# Design review: a nanobody against a PadR domain protein

The target is the transcription regulator PadR N-terminal domain-containing protein.

Target sequence: MTGPTRAVLHVFLSADDVDHYGLAIGAATRLPSGTVHPILARLEGLDWLSSRWEDVDPADAGRPRRRLYRLTESGRTQARAAVAAADERRARLARRPALTPVQP

Starting nanobody, numbered sequentially along the chain: EVQLVESGGGVVQPGGSLRLSCAASGFTIRNRVMYWYRQAAGIERELIARIIDPSGIYYVDSVKGRFTISRDNSENTMYLQMNSLRAEDTGLYYCAALLLDPSTGYVPLYWGQGTLVTVSS

Computed backbone of the complex, before any changes:
């Protein structure tokens, strides 16, 4: 799992009571839309996410409808497992004893 | 370190107004996903507003037209202007920010400690 994919999954796991859309995910992760949207498409293709159009009248909102995403039940379980595995790998690499634990 | 500090809560009569502030430190609020939540006694915390630069603003239906979220990037502070306050608006108001932690790669939701708003006659 790539770093960008992990960050996107963390958005959904951290704020799981809110439906998310691409601009919001990009702002939270500091990823460009060209990175975020392929990740969302792949995760939806895996049935980890589901999506729907925002239920607003564009004229009242003053903008186009947005595509809203949320974790599926399967996706929540899979995302937690995948993120936990990636976090353990990252933690192991970060704690790799520098062949030099720096001594003051 | 990331910190969010709310202020501006108090006691106000129905129909009154308050302006809440959320002062941020440890990160720059520009272009960040930030939220206001509230929690009344005995119930779960409720999202009431969200702001994303440049124009991503959301309000829950119960506050639309009465509350206005904004931010001042030069003061690194987010605001919630609350007008036409009602008894059901009473509660503890929290700001929150969804931020990448580059040291871990996590995107946690950071919380302030809350500021109390009481609407009573």
């Amino acid at each position: 799992m790539t770093g960008p994919t992990r960050a996107v999954l963390h958005v959904f796991l951290s704020a799981d009571d809110v439906d998310h859309y691409g601009l919001a995910i990009g702002a939270a992760t500091r990823l460009p839309s060209g990175t975020v949207h392929p990740i969302l498409a792949r995760l939806e293709g895996l049935d980890w996410l589901s999506s729907r159009w925002e239920d607003v009248d564009p004229a009242d909102a003053g903008r186009p409808r947005r595509r809203l995403y949320r974790l599926t039940e399967s996706g929540r379980t899979q995302a937690r497992a995948a993120v936990a595995a990636a976090d353990e790998r990252r933690a192991r690499l970060a704690r790799r004893p520098a062949l030099t634990p720096v001594q003051p | 370190e990331v910190q969010l500090v709310e202020s501006g809560g108090g006691v106000v009569q129905p129909g009154g107004s308050l302006r809440l502030s959320c002062a941020a430190s440890g990160f720059t609020i520009r272009n960040r996903v930030m939220y206001w939540y509230r929690q009344a006694a005995g119930i779960e915390r409720e999202l009431i507003a969200r702001i994303i630069d440049p124009s991503g603003i959301y309000y829950v239906d119960s506050v639309k037209g009465r509350f206005t979220i904004s931010r001042d990037n030069s003061e690194n502070t987010m605001y919630l202007q609350m007008n036409s306050l009602r008894a059901e608006d009473t509660g503890l108001y929290y700001c929150a920010a969804l931020l990448l932690d580059p040291s871990t790669g996590y995107v946690p939701l950071y919380w302030g400690q809350g500021t109390l708003v009481t609407v009573s006659s």

All structures and binding effects here are computed predictions that only experiments could confirm.

## Round 1: T104→S + Y106→W

Both mutations lie in the binder's CDR3, where the T104 backbone hydrogen-bonds to target R6 and R90, and Y106 rests against target H10 and D87, hydrogen-bonding to the latter. The calculation disfavors the pair relative to the parent, here the starting design. No reliable binding pose emerges. Tryptophan lacks the hydroxyl that can bond to the aspartate, which may contribute.

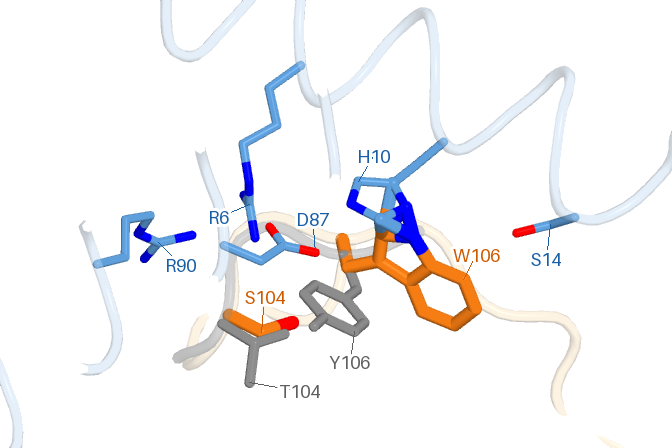
Y106→W and T104→S beside target R6, H10, D87 and R90, with old side chains gray, new ones orange and target residues blue. Each close-up shows one of several predicted models, with close polar atoms joined by dashes; only those that persist from model to model count as bonds in the text.

## Round 2: T104→S + P108→R

T104, with its backbone bonds to target R6 and R90, changes alongside P108, a CDR3 residue that grazes target S14. By the model, this variant is less likely to bind, and its placement is uncertain. Losing proline may loosen the loop, though the serine could also be responsible.

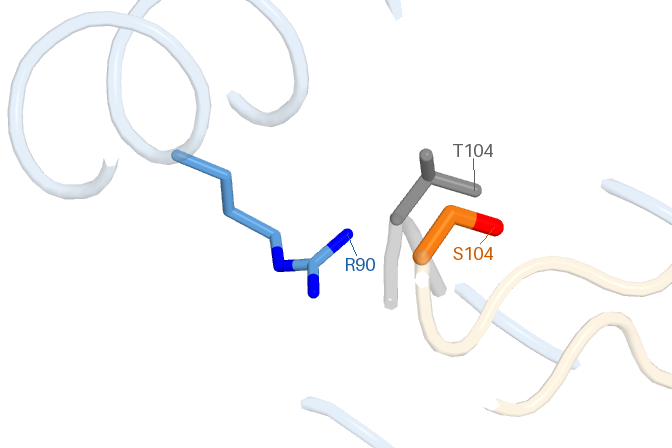
T104→S beside target R90.

## Round 3: V33→E + Y106→R

V33 in CDR1 covers A24, A27 and A28 on a target helix, while Y106 meets target H10 and D87. The combination is disfavored by the calculation, which finds no convincing complex. Glutamate would put a charge against alanines that offer it no partner, a plausible cost that cannot be separated here from the arginine's effect.

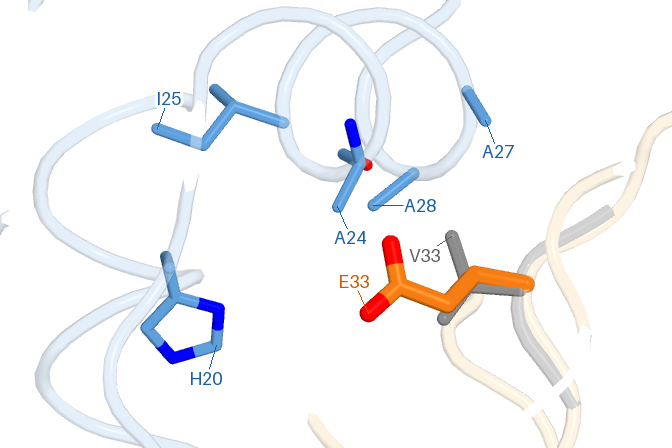
V33→E overlaid on the parent's pose, near target A24, A27 and A28.

## Round 4: T104→W + V107→Q

T104 bonds to target R6 and R90. V107, also in CDR3, nestles among target A7, H10, V11 and A28, with a backbone hydrogen bond to target S14. The model rates binding as less likely than for the parent and cannot place the variant reliably. Polar glutamine probably suits this largely nonpolar site poorly, and tryptophan may crowd the loop.

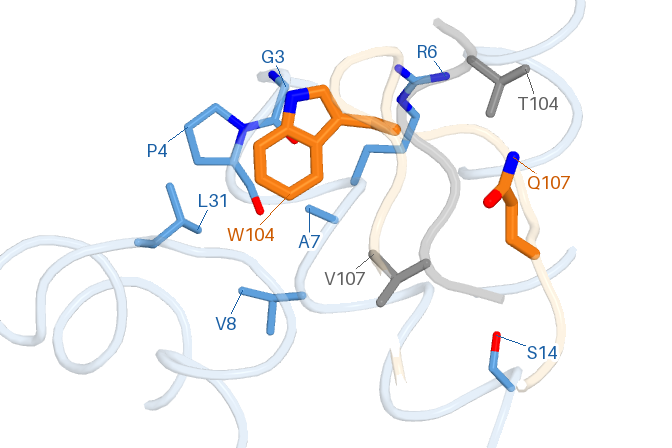
V107→Q and T104→W overlaid on the parent's pose, near target R6, A7 and S14.

## Round 5: L98→N + G105→S

In CDR3, L98 lies against target V11 and A28, and G105 only brushes target R6, A7, H10 and R90. These mutations are disfavored in the calculation, leaving no trustworthy pose. Asparagine may give up hydrophobic contact, while serine may restrict a turn that glycine makes easily.

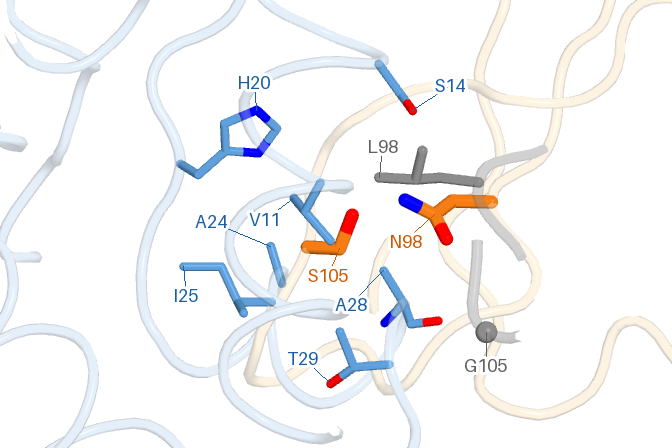
L98→N and G105→S overlaid on the parent's pose, with target V11, A24 and A28.

## Round 6: R50→K + Y106→F

R50 in CDR2 makes glancing contact with target V18, D19 and Y21, and Y106 touches target H10 and bonds to target D87. The variant comes out less likely to bind in the model, with no dependable orientation. Phenylalanine keeps the ring but cannot hydrogen-bond to the aspartate, which may matter, as may lysine's shorter reach.

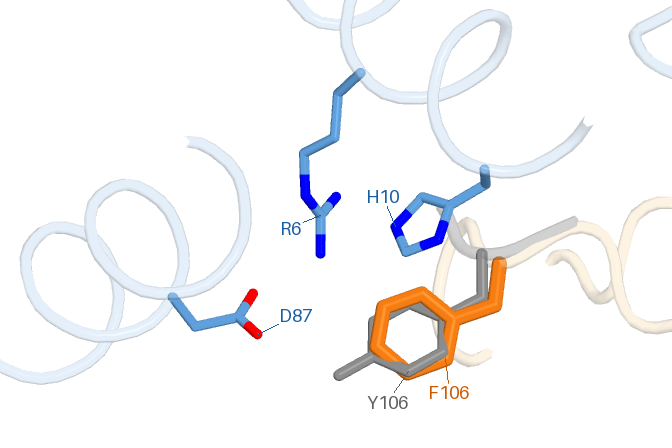
Y106→F beside target R6, H10 and D87.

## Round 7: L100→Y + T104→S

L100 in CDR3 pairs backbone to backbone with target A28, and the T104 backbone engages target R6 and R90. The calculation favors the parent and leaves the variant's position unresolved. Backbone bonds could survive either mutation, so the contacts give no clear explanation. Every variant carrying T104→S has been disfavored, though each has a second mutation.

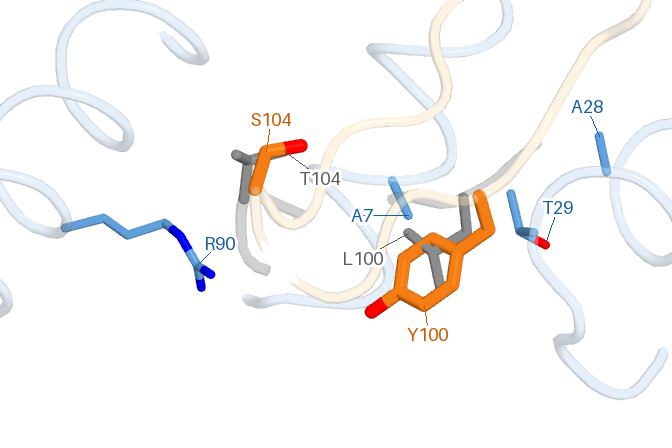
T104→S and L100→Y with target A7, A28, T29 and R90.

## Round 8: Y106→N + L109→P

Y106 sits against target H10 and D87, while L109, late in CDR3, skims target S14. Binding is modelled as less likely, and no credible pose is found. Asparagine may be too short to replace tyrosine's contacts, and proline may distort the base of the loop.

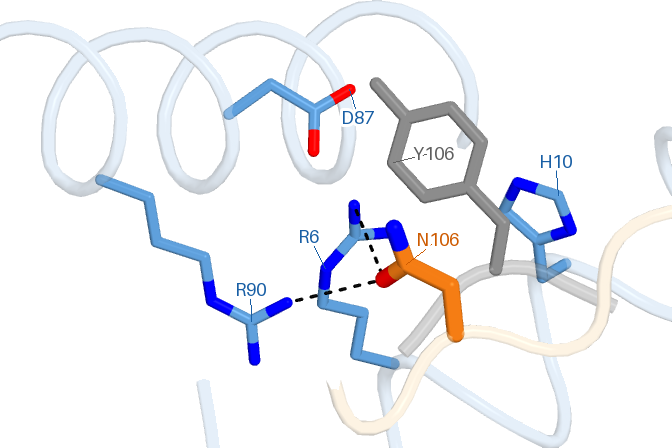
Y106→N beside target R6, H10, D87 and R90.

## Round 9: P102→R + Y106→R

P102 in CDR3 has no consistent target contact, whereas Y106 contacts target H10 and hydrogen-bonds to target D87. This pair is strongly favored by the calculation and becomes the parent.

R106 still lies against both target residues and now forms a salt bridge with D87. Arginine plausibly suits the site because it combines long reach with a complementary charge. The gain comes despite like charges nearby: binder R106 approaches target R6, and binder R102 approaches target R30. Removing proline may also help the loop, so neither mutation earns sole credit. Since Y106→R is accommodated here, V33→E looks the likelier problem in round 3.

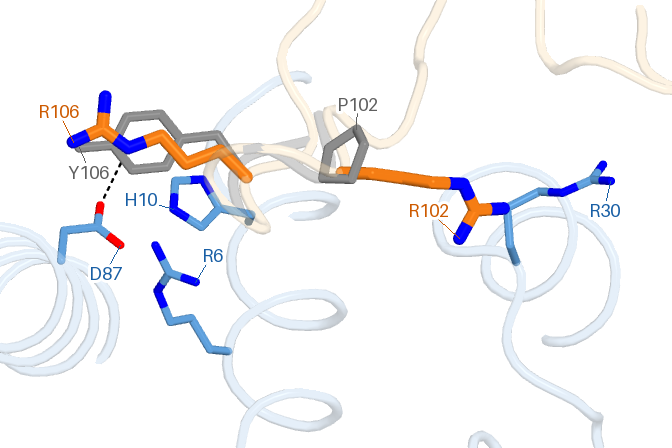
Y106→R and P102→R with target R6, H10, R30 and D87.

## Round 10: R32→K + I52→V

R32 in CDR1 presses against the similarly charged target R30, and I52 in CDR2 contacts target Y21 and A24. The model finds the variant more likely to bind, so both mutations carry forward.

K32 remains near target R30 but no longer presses on it, and V52 retains only the contact with target A24. Framework Y37 gains contact with target D17. Reduced crowding of positive charges or a small shift of the binder could explain the improvement.

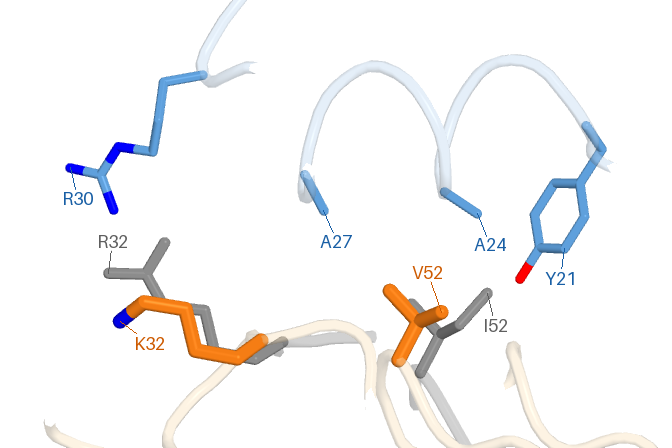
I52→V and R32→K with target Y21, A24, A27 and R30.

## Round 11: V33→L + G105→E

V33 spans target A24, A27 and A28, while G105 lightly touches target R6, A7, H10 and R90. The calculation disfavors the change, and the parent stays.

E105 gains a salt bridge with target R90 and a backbone hydrogen bond to target R6. However, L33 touches only target A24, and binder V52 loses its contact with that alanine. The larger leucine may push the binder off the helix, costing more than the new bonds supply.

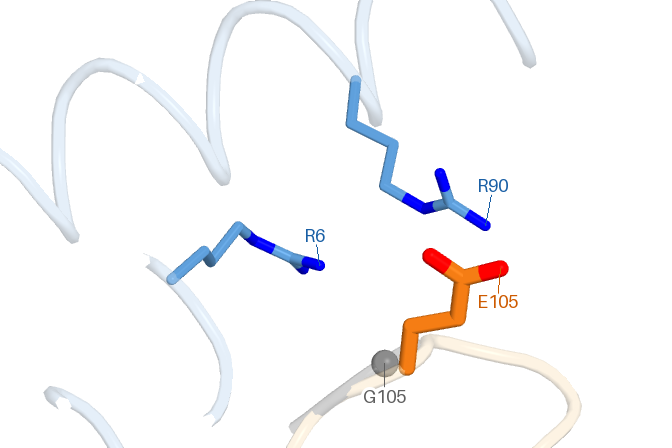
G105→E beside target R6 and R90.

## Round 12: N31→R + L100→I

N31 in CDR1 scarcely reaches target A27. L100 bonds to the backbone of target A28 and, in this parent, leans on target R30. Predicted binding is essentially unchanged, and the parent is kept. R31 remains peripheral, while I100 preserves leucine's contacts and adds target T29. Both positions appear to have some latitude.

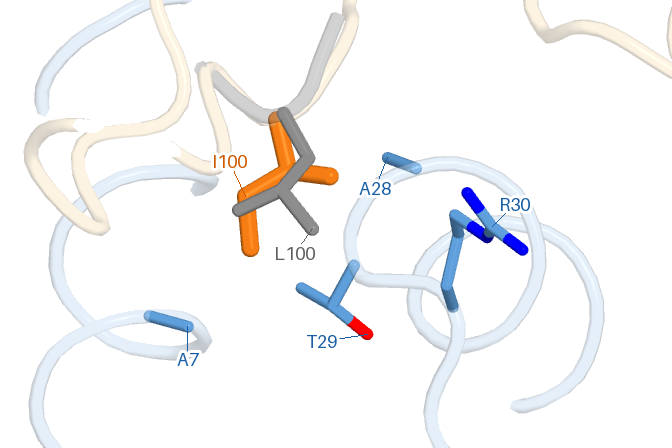
L100→I beside target A28, T29 and R30.

## Round 13: T104→Y + P108→T

T104 holds target R6 and R90 through its backbone, and P108 sits at the edge of contact with target S14. By the model, the variant is far less likely to bind and has no well-defined pose. A bulky ring, the loss of proline's rigidity or both may disturb the shape of CDR3.

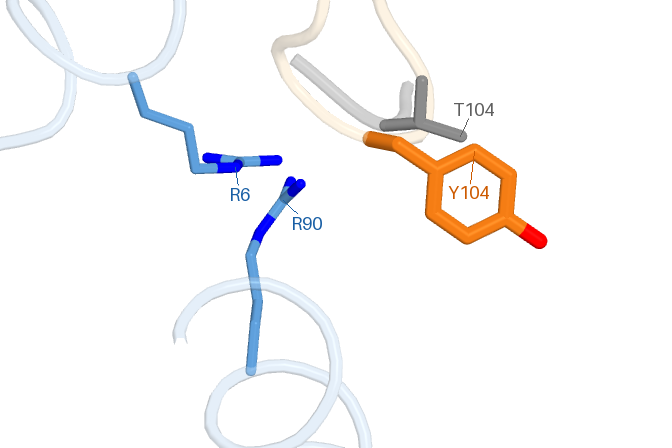
T104→Y beside target R6 and R90.

## Round 14: N31→D + R102→F

N31 grazes target A27, and R102 sits near the positive charge of target R30. The calculation has no clear preference, so neither mutation is retained.

D31 makes as little contact as before. F102 rests on target R30 and forms a backbone hydrogen bond to target R90. Arginine thus seems dispensable at binder position 102, suggesting that the gain in round 9 owes more to R106 or to the loss of proline.

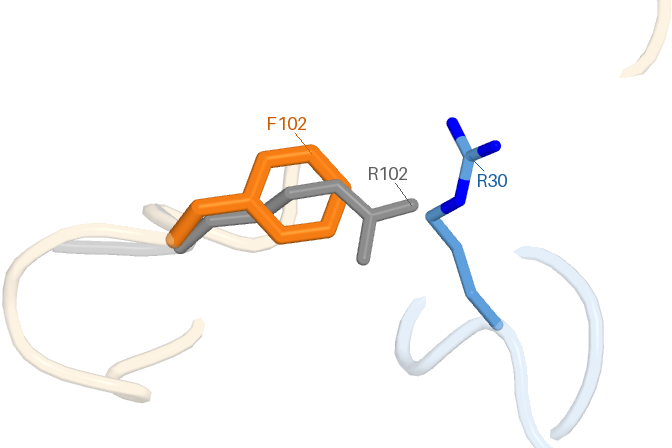
R102→F beside target R30.

## Round 15: V33→T + R50→L

V33 covers target A24, A27 and A28, and in this parent R50 hydrogen-bonds to the backbone of target D19. The pair is heavily disfavored by the calculation, with no reliable complex to inspect. Threonine brings a hydroxyl to a nonpolar patch, and leucine cannot supply arginine's hydrogen bond. Either could account for the loss.

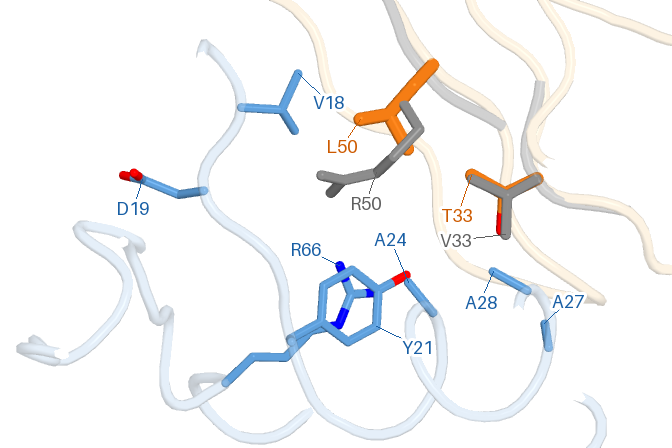
R50→L and V33→T overlaid on the parent's pose, with target D19, Y21, A24, A27 and A28.

## Round 16: K32→N + V52→L

K32 lies near the like-charged target R30, and V52 contacts only target A24. This variant is more likely to bind, by the model, and takes over as parent.

N32 hydrogen-bonds to target R30, as does the backbone of binder N31. L52 extends across target L23, A24 and A27, although binder V33 loses contact with target A28. Replacing repulsion with hydrogen bonds and covering more of the helix both plausibly help, but their shares are unknown.

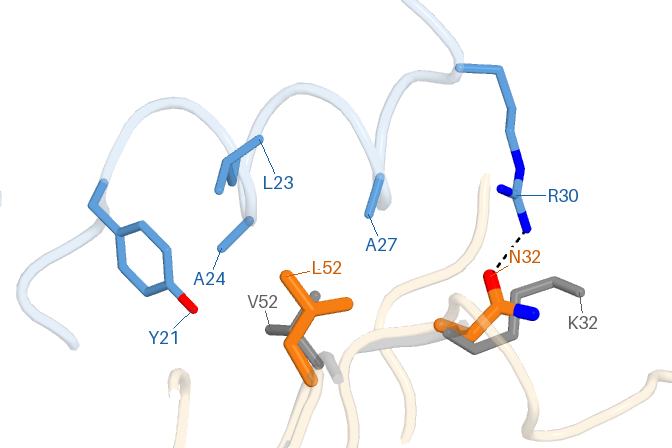
V52→L and K32→N with target L23, A24, A27 and R30.

## Round 17: R102→D + P108→H

R102 neighbors target R30, while P108 only brushes target S14. The calculation strongly disfavors these mutations.

D102 does form a salt bridge with target R30, and H108 remains marginal. Meanwhile, binder N31 loses its bond to target R30, and binder V107 loses contact with target A7. Aspartate may draw the target arginine away from CDR1, or replacing proline may unsettle the adjacent valine. As in round 11, a new salt bridge accompanies losses elsewhere.

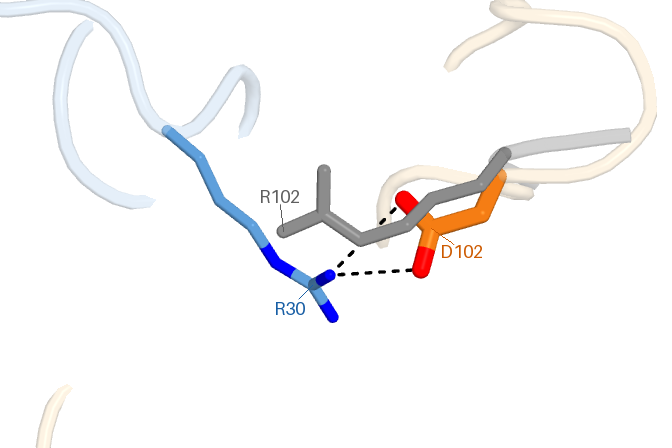
R102→D beside target R30.

## Round 18: R106→L + P108→R

R106 lies along target H10 and forms a salt bridge with target D87, and P108 skims target S14. The model makes binding much less likely and settles on no convincing pose. Leucine cannot pair with the aspartate, and losing proline may again compromise the loop.

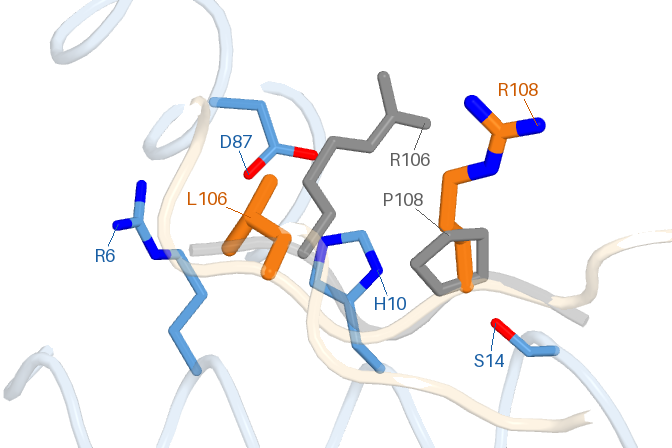
R106→L and P108→R with target R6, H10, S14 and D87.

## The resulting design and what the target favors

The best design comes from round 16 and carries R32→N + I52→L + P102→R + Y106→R relative to the start. The calculation strongly favors it over the starting nanobody, although confidence in its predicted interface is only moderate.

Final sequence: EVQLVESGGGVVQPGGSLRLSCAASGFTIRNNVMYWYRQAAGIERELIARILDPSGIYYVDSVKGRFTISRDNSENTMYLQMNSLRAEDTGLYYCAALLLDRSTGRVPLYWGQGTLVTVSS

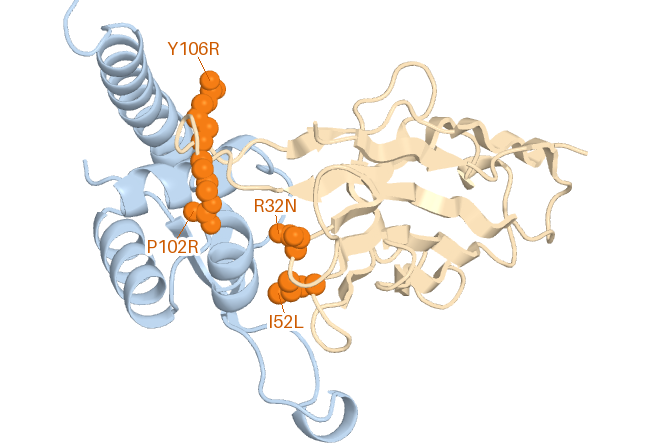
The whole final complex, with the target pale blue, the binder pale orange and side chains that differ from the start as orange spheres.

The predictions favor an aliphatic core against the target's helices. Binder V33 and L52 cover the surface around target A24, while binder L98 and V107 meet target V11 and A28. Beside this core, binder Y35 and L47 contact target V18.

Around it, they favor matched polar partners: a long, positive side chain at binder position 106 for target D87, and a neutral hydrogen-bonding one at 32 for target R30. Binder Y37 bonds to target D17, and binder R50 to the backbone of target D19. CDR3 adds backbone bonds from L100, T104 and V107, so its shape probably matters too. Binder positions 31 and 102 appear more permissive, though the variant with aspartate at 102 fares poorly.

Because every round pairs mutations, preferences for single residues remain inferences. Within that limit, the predictions favor keeping binder R50, T104, G105 and P108. They argue against polar residues at 33, 98 and 107, extra bulk at 33, a nonpolar residue at 106, and salt bridges gained at the expense of existing contacts with the helices.